Worked problems: nanobody substitutions against a GIY-YIG nuclease family protein

Target, GIY-YIG nuclease family protein (possibly one domain of it): MTIAIGRWQFEGPYSHTSNLDNRSGVYAILDGRVDGMYWMIDIGESATVRARIENHDRANCWVRNQQGTLAVAVLYTPRFQQAGRRTIEQEIRSMYPLACGIR
Starting nanobody: QVQLVESGGGLVQAGGSLRLSCAASGSGVGNAPLGWYRQAPGKQRDFLAVIDRSGSADYADSVKGRFTISRDNAKNTAYLQMNSLKVEDTAVYYCAAFLLRGEFKIYWGQGTQVTVSS

In silico complex, binder last:
């Protein structure tokens, strides 16, 4: 299952962290609302996406901004270092009005 | 699986203080952020405060400076200290636990009534 975010196809949305591999990637935090749409709350990058999601320092921001059910979508980036992942993250941040995560 | 039990609600005069408690139990709750919300009759539920396991807290602007959230990790209990209470604070107050490891899920308590009289 995939979802388009910017010009990329992310895997997900997932409602369970067991669906995440602990690999290099860009991740989106989504709010699945009653209208059947997903709203993006946050975007980030990590060399170890699952660990990052499960131990995230912005979790308070996510939960205060959710109206429905949180989900996560991920774009794995096996060929990127942090700079490449940050480029993708910043491109996506420029396209969406995000409630969490200051650039 | 997860149970949340609120206590400490009641009747208080405007300008007064009240402390609410939320005892959480069940699998995974020790790592979950804990939060306080309220709902007045005929209104939507409003976010008040949330605190994670590390003690980091976040507040709605409407209660900053008057309300303080804290937690005791050994007891899995969150507290809401409410000072300088106003009639507008009258509502049912709900505790929530936000599981973010494994299944993403919200558990709610049954609520406790707070009534602020002038």
């Amino acid at each position: 299952m995939t979802i388009a975010i910017g010009r990329w196809q992310f895997e997900g949305p997932y409602s369970h962290t067991s669906n995440l591999d602990n690999r290099s990637g860009v991740y989106a935090i989504l709010d699945g609302r009653v209208d059947g749409m997903y709203w993006m709350i946050d975007i980030g990058e990590s060399a170890t996406v699952r660990a990052r999601i499960e131990n995230h320092d912005r979790a308070n921001c996510w939960v205060r901004n959710q109206q429905g059910t949180l989900a996560v979508a991920v774009l794995y980036t096996p060929r990127f270092q942090q700079a490449g992942r940050r480029t993708i993250e910043q491109e996506i941040r420029s396209m969406y009005p995000l409630a969490c995560g200051i650039r | 699986q997860v149970q949340l039990v609120e206590s400490g609600g009641g009747l208080v005069q405007a300008g007064g203080s009240l402390r609410l408690s939320c005892a959480a139990s069940g699998s995974g709750v020790g790592n979950a952020p804990l939060g306080w919300y309220r709902q007045a009759p005929g209104k939507q539920r409003d976010f008040l405060a949330v605190i994670d396991r590390s003690g980091s807290a976040d507040y709605a602007d409407s209660v900053k400076g008057r309300f303080t959230i804290s937690r005791d990790n050994a007891k899995n209990t969150a507290y809401l200290q409410m000072n300088s209470l106003k009639v507008e604070d009258t509502a049912v107050y709900y505790c929530a636990a936000f599981l973010l490891r494994g299944e993403f899920k919200i558990y709610w308590g049954q609520g406790t009534q707070v009534t602020v009289s002038s």

Every structure and binding outcome below is a computed estimate, not a measurement, and would need experiments to confirm it; residues are numbered sequentially along each chain.

1. Say whether A57K + G102P raises binding, taking the starting nanobody as the baseline.

Prediction: It doesn't; it lowers it, and the baseline stays as it was. A57, in CDR2, has only marginal contact with the target's N60, and K57 does no better. G102, in CDR3, bonds through its backbone to the target's T17; P102 keeps that and adds a backbone bond to S18. The losses lie nearby: the binder's L100 no longer rests on A59 and V63, and E103 gives up its backbone hydrogen bond to H16. D61 gains a salt bridge with R64, evidently without making up the difference. Proline is more rigid than glycine, so the loop may have had to shift, but the two substitutions are not separated.

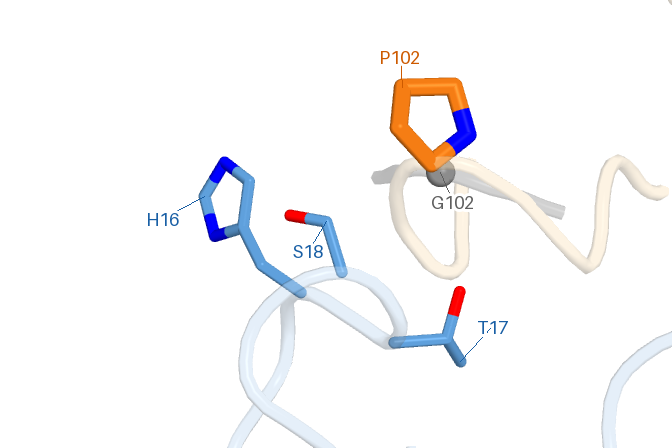
Close-up of G102P, with the old side chain in gray, the new one in orange and the target's H16, T17 and S18 in blue. Throughout, dashed lines are the polar contacts of just the one model drawn; the discussion ignores those that don't recur across predictions.

2. Is the P33F + D58S + F98M + L100E mutant worse at binding the target than the baseline?

Prediction: Yes, it is far worse, and the baseline is kept. The model finds no reliable placement for this mutant, so only the old contacts can be described. In the baseline, P33 (CDR1) grazes the target's N60, D58 (CDR2) forms a salt bridge with R64, F98 (CDR3) lies against V63, and L100 (CDR3) covers A59 and V63. L100E puts a negative charge where a nonpolar side chain met nonpolar residues, a likely handicap. With four substitutions at once, the share of each is unknown.

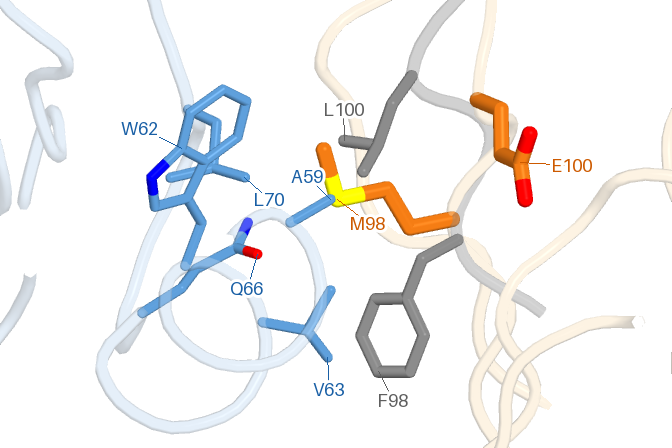
Close-up of F98M and L100E beside the target's A59, W62, V63, Q66 and L70.

3. Is F98L likely to strengthen binding?

Prediction: Yes, likely; this single substitution does better and becomes the new baseline. F98 sits in CDR3 and touches only the target's V63. L98 reaches W62, V63 and L70. Around it, the binder's P33 now meets A59, and the Y37 side chain both rests on V63 and hydrogen-bonds to its backbone. There are costs: L100 leaves V63, and F104 leaves S15 and T17. A plausible reading is that leucine, smaller than phenylalanine but still nonpolar, settles more easily into this largely nonpolar patch.

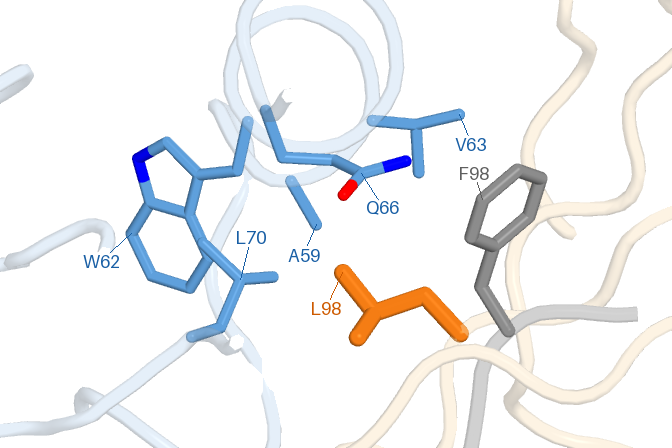
Close-up of F98L beside the target's A59, W62, V63, Q66 and L70.

4. Does D52P + S56N + L98F + G102L help or hurt?

Prediction: It hurts, badly, and the baseline is unchanged. No trustworthy pose emerges for the mutant. What was at stake is clear: D52 and S56, both in CDR2, each hydrogen-bond through the backbone to the target's N60; L98 covers W62, V63 and L70; and G102 makes backbone bonds to H16 and T17. Leucine at 102 adds bulk where glycine has no side chain, close to the target, which may cause crowding. The set also undoes F98L, so the damage cannot be assigned to one position.

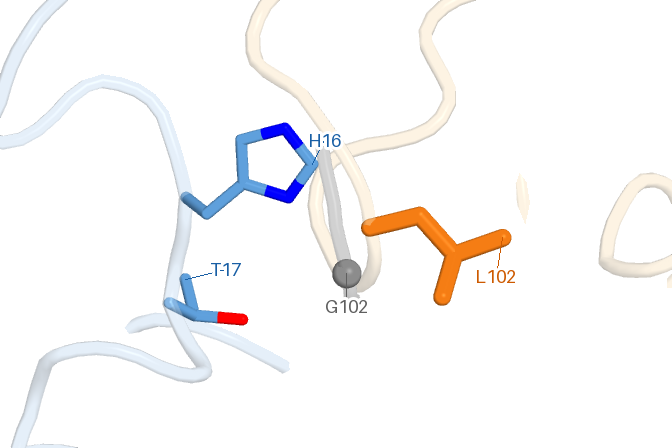
Close-up of G102L beside the target's H16 and T17.

5. I was wondering whether you might tell me if E103L + F104M makes this nanobody a weaker binder of the target.

Prediction: Yes, a weaker binder, so the baseline stands. Both residues are in CDR3. E103 lies against the target's H16 and bonds to it through the backbone; L103 keeps the bond but rests on S15 instead. F104 spans I29, I53, W62, L70, A71 and V72. M104 holds on to A71, V72 and the backbone pairing with S15, and picks up S15 and T17 as packing partners, but loses the other four. Methionine has no aromatic ring, so it probably fills this broad nonpolar surface less well. The binder's L98 also loses W62, and L100 loses A59.

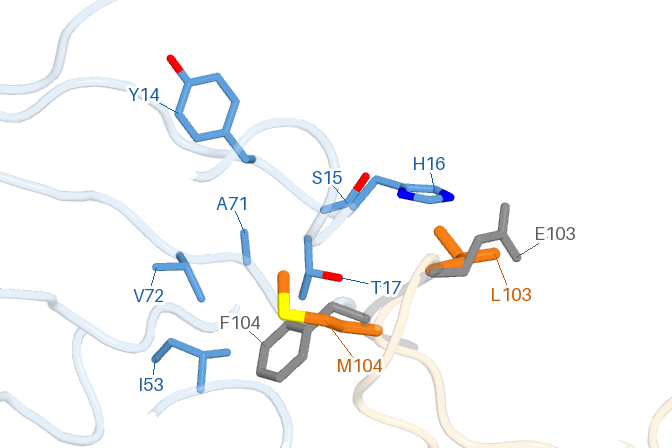
Close-up of E103L and F104M beside the target's Y14, S15, H16, T17, I53, A71 and V72.

6. I'm tempted to drop D58F from the panel. Would that mean missing a better binder?

Prediction: No, drop it; binding declines sharply, and the baseline remains. D58, in CDR2, makes a salt bridge with the target's R64 and lies against it. F58 still lies against R64, but the salt bridge is gone, and the neighboring Y59 loses its backbone hydrogen bond to the same arginine. This is a lone substitution, so the fall belongs to position 58. The likely reason is charge: aspartate is negative and pairs with positive arginine, while phenylalanine has no charge to offer.

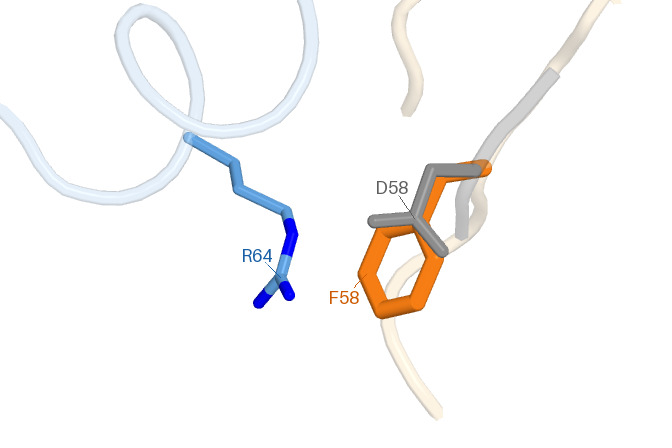
Close-up of D58F beside the target's R64.

7. Say whether L98F + L100S raises binding.

Prediction: It doesn't; it lowers it, and the baseline is retained. F98 does not look poor on contacts: it touches the target's A59 as well as W62, V63 and L70. At 100, leucine rests on E54, A59 and W62, whereas S100 gives up all of that packing for one side-chain hydrogen bond to the backbone of E54. The binder's P33 also leaves A59. Serine is small and polar, so it probably covers this surface less well than leucine. Restoring F98 may contribute too, since F98L alone was favorable.

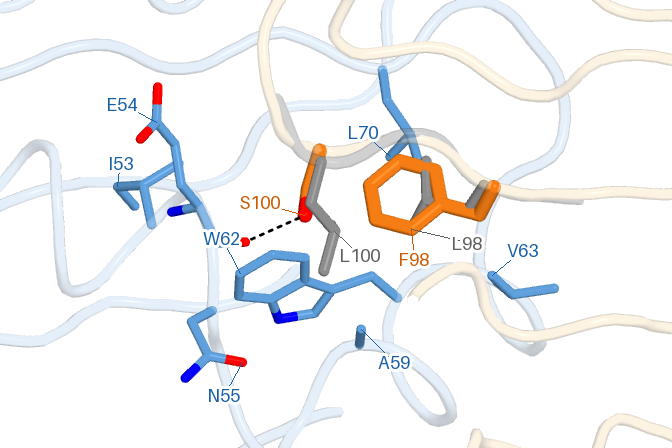
Close-up of L98F and L100S beside the target's I53, E54, N55, A59, W62, V63 and L70.

8. Is the D52G + S56N + L100M + F104S mutant worse at binding the target than the baseline?

Prediction: Yes, it is far worse, and nothing is carried forward. The modelled complex is too uncertain to read new contacts from. The substitutions fall on D52 and S56, which hold the target's N60 through their backbones; on L100, which rests on E54, A59 and W62; and on F104, which spans the nonpolar stretch from I29 to V72. Replacing F104 with small, polar serine would remove much of that nonpolar coverage, a reasonable suspect that this bundle cannot confirm.

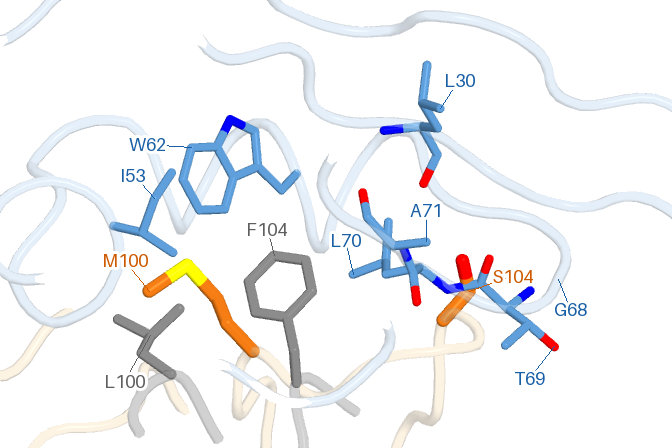
Close-up of L100M and F104S, the mutant laid onto the earlier design's pose, beside the target's L30, I53, W62, G68, T69, L70 and A71.

9. Is G55L + G102D likely to strengthen binding?

Prediction: Yes, likely; the mutant does better and becomes the new baseline. Position 55, in CDR2, has no steady contact with the target before or after. At 102, the backbone bonding to T17 persists, that to H16 goes, and bonds to S18 and E54 appear. The D102 side chain adds a salt bridge with the target's R50, although it also sits near the like-charged E54. L100 and E103 gain backbone bonds to T17. Attraction between aspartate and arginine is a sensible explanation, but G55L came along and its effect is not isolated.

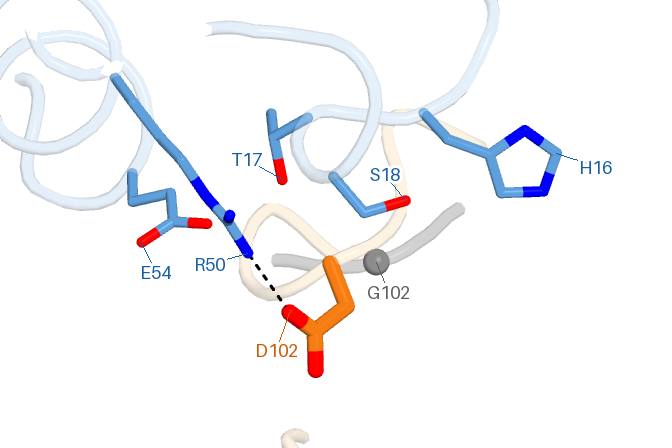
Close-up of G102D beside the target's H16, T17, S18, R50 and E54.

10. Does V50Y + S56Q help or hurt?

Prediction: It hurts, and by a large margin; the baseline holds. Both positions are in CDR2 and face the same part of the target. V50 lies against N60 and V63, and S56 hydrogen-bonds to N60 through its backbone. The mutant has no dependable pose, so what becomes of these contacts is unknown. Tyrosine is much larger than valine and may not fit the space beside N60 and V63, but S56Q could equally share the blame.

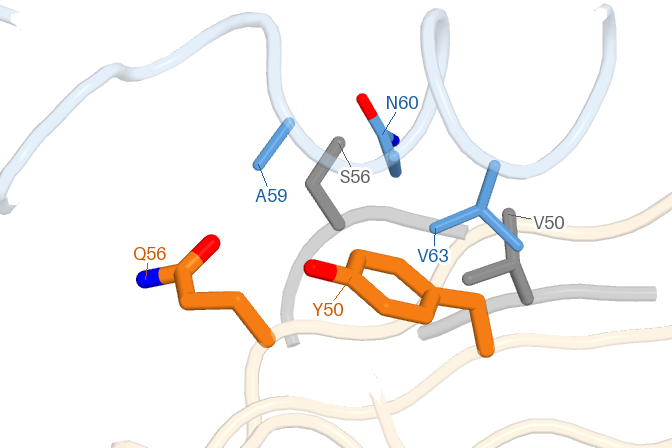
Close-up of V50Y and S56Q beside the target's A59, N60 and V63.

11. I was wondering whether you might tell me if N31S + R53S + L55G + L100I makes this nanobody a weaker binder of the target.

Prediction: Not weaker, just equivalent, and the baseline is not replaced. N31, in CDR1, only brushes the target's N55, and S31 loses even that. Positions 53 and 55 have no steady contact either way. I100 keeps the backbone bond to T17 and the packing on E54, but exchanges W62 for I53. Leucine and isoleucine are similar in size and both nonpolar, which fits a flat result, though opposing small effects could be hidden in the group.

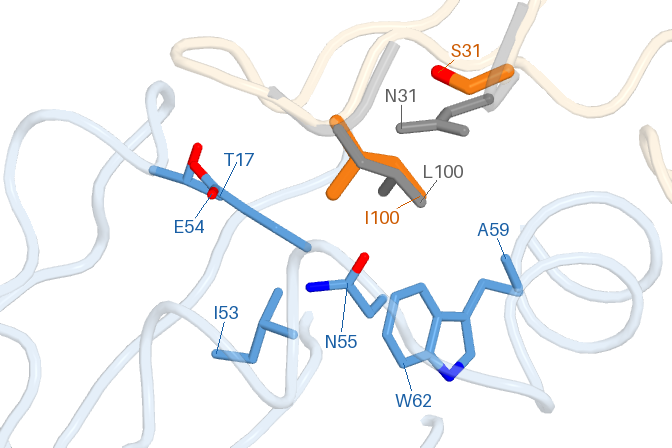
Close-up of N31S and L100I beside the target's T17, I53, E54, N55, A59 and W62.

12. I'm tempted to drop R53S + L99I + L100T + D102N from the panel. Would that mean missing a better binder?

Prediction: Yes, keep it; it binds better and is the new baseline. S53 and I99, like the residues they replace, have no steady contact with the target. T100 leaves W62 but still rests on E54, and its side chain adds a hydrogen bond to the E54 backbone. N102 keeps the backbone bonds to T17, S18 and E54, and replaces the salt bridge to R50 with a hydrogen bond. P33 also reaches V63. Threonine can both hydrogen-bond and pack, which may suit E54, but the gain belongs to the group.

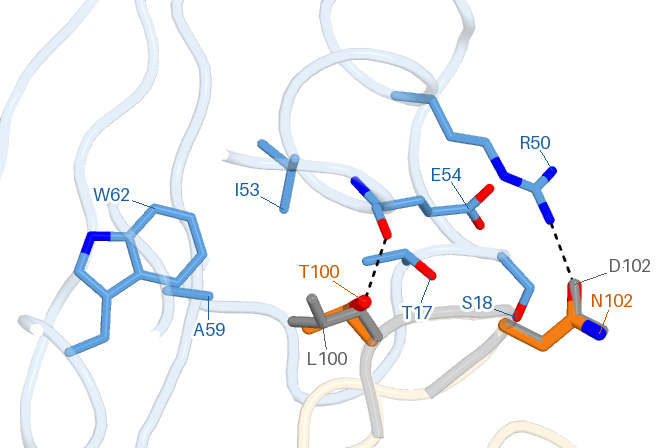
Close-up of L100T and D102N beside the target's T17, S18, R50, I53, E54, A59 and W62.

13. Say whether N31S + N102D raises binding.

Prediction: It doesn't; binding is flat, so the baseline stays. N31 now hydrogen-bonds through its side chain to the backbone of the target's E54, and S31 loses that bond. D102 keeps the backbone bonds of N102 and regains the salt bridge with R50, along with the like charge near E54. Attraction to R50 and repulsion from E54 may roughly cancel, or one substitution may offset the other.

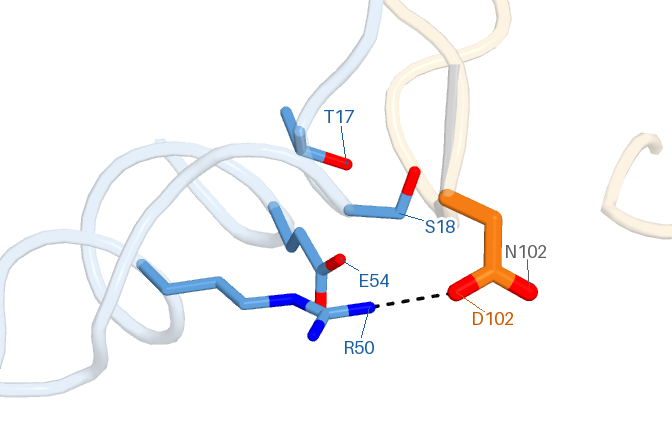
Close-up of N102D beside the target's T17, S18, R50 and E54.

14. Is the L98Y + E103G mutant worse at binding the target than the baseline?

Prediction: Yes, it is far worse, and the baseline is kept. L98 covers the target's W62, V63 and L70; E103 rests on H16 and bonds to T17 through its backbone. The mutant cannot be placed with confidence. Tyrosine is bulkier than leucine and carries a polar hydroxyl, a doubtful match for that nonpolar patch, while glycine has no side chain to rest on H16. The two effects remain entangled.

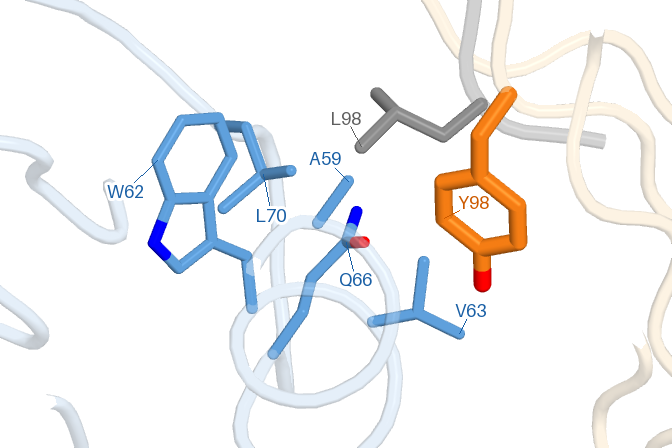
Close-up of L98Y beside the target's A59, W62, V63, Q66 and L70.

15. Is L98V + E103Q + F104I + I106E likely to strengthen binding?

Prediction: No, it probably weakens it greatly; the baseline is unchanged. All four positions are in CDR3 and all touch the target: L98 on W62, V63 and L70; E103 on H16; F104 on a broad group including I29, I53 and W62; and I106 on Q66 and L70. No firm pose replaces them. I106E would set a charge beside nonpolar L70, one probable cost among several that cannot be told apart.

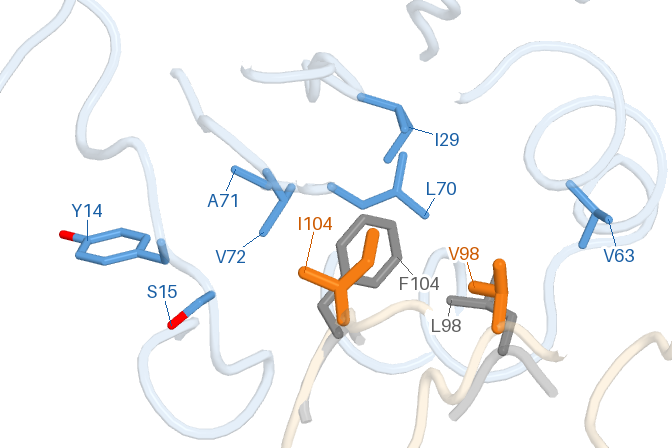
Close-up of L98V and F104I beside the target's Y14, S15, I29, V63, L70, A71 and V72.

16. Does I51Y + L98Y help or hurt?

Prediction: It hurts, severely, and the baseline stands. I51, in CDR2, makes only slight contact with the target's N60, whereas L98 sits squarely on W62, V63 and L70. Again the mutant lacks a believable pose. The size and polarity of tyrosine at 98 are the likelier problem, since L98Y also appears in the failed pairing with E103G, but it is never tested alone.

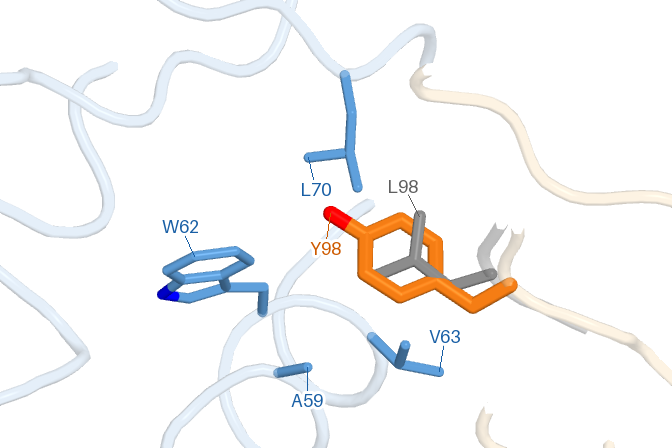
Close-up of L98Y beside the target's A59, W62, V63 and L70.

The best design overall is the mutant from problem 12, predicted to bind far better than the starting nanobody. It carries R53S, G55L, F98L, L99I, L100T and G102N.

Final nanobody: QVQLVESGGGLVQAGGSLRLSCAASGSGVGNAPLGWYRQAPGKQRDFLAVIDSSLSADYADSVKGRFTISRDNAKNTAYLQMNSLKVEDTAVYYCAALITRNEFKIYWGQGTQVTVSS

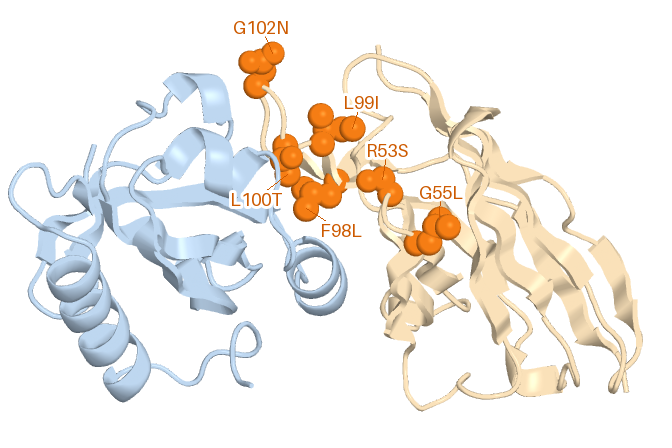
The whole final complex, with the target in pale blue, the nanobody in pale orange and the side chains that differ from the start as orange spheres.

What does this target want from a binder? The predictions favor a CDR3 that is nonpolar at its core and polar where it meets T17, S18, R50 and E54. Position 98 has the clearest lesson: leucine beats phenylalanine when tested alone, and every mutant that replaces L98 does worse, though always with companions. Position 104 favors a large aromatic side chain across I29, I53, W62, L70 and A71; methionine, serine and isoleucine all appear in losing sets. Position 106 seems to prefer a nonpolar residue beside Q66 and L70.

At 102, a side chain that can engage R50 is favored, with aspartate and asparagine about equal as far as the combined tests show. Position 100 tolerates leucine or isoleucine, and threonine belongs to the best set; serine and glutamate appear only in losing ones. E103 is best left alone, since leucine, glycine and glutamine all come with losses.

In CDR2, D58 deserves protection: D58F alone is very damaging, even though the final model no longer lists a D58 contact with R64. V50, D52 and S56 gather around N60, and every set that alters them fails, so caution is sensible although no single culprit is known. Positions 53, 55 and 99 lack steady target contact, so their roles remain unexplained. Above all, the predictions advise against charge or excess bulk on the nonpolar patch, and against changing several contact residues at once.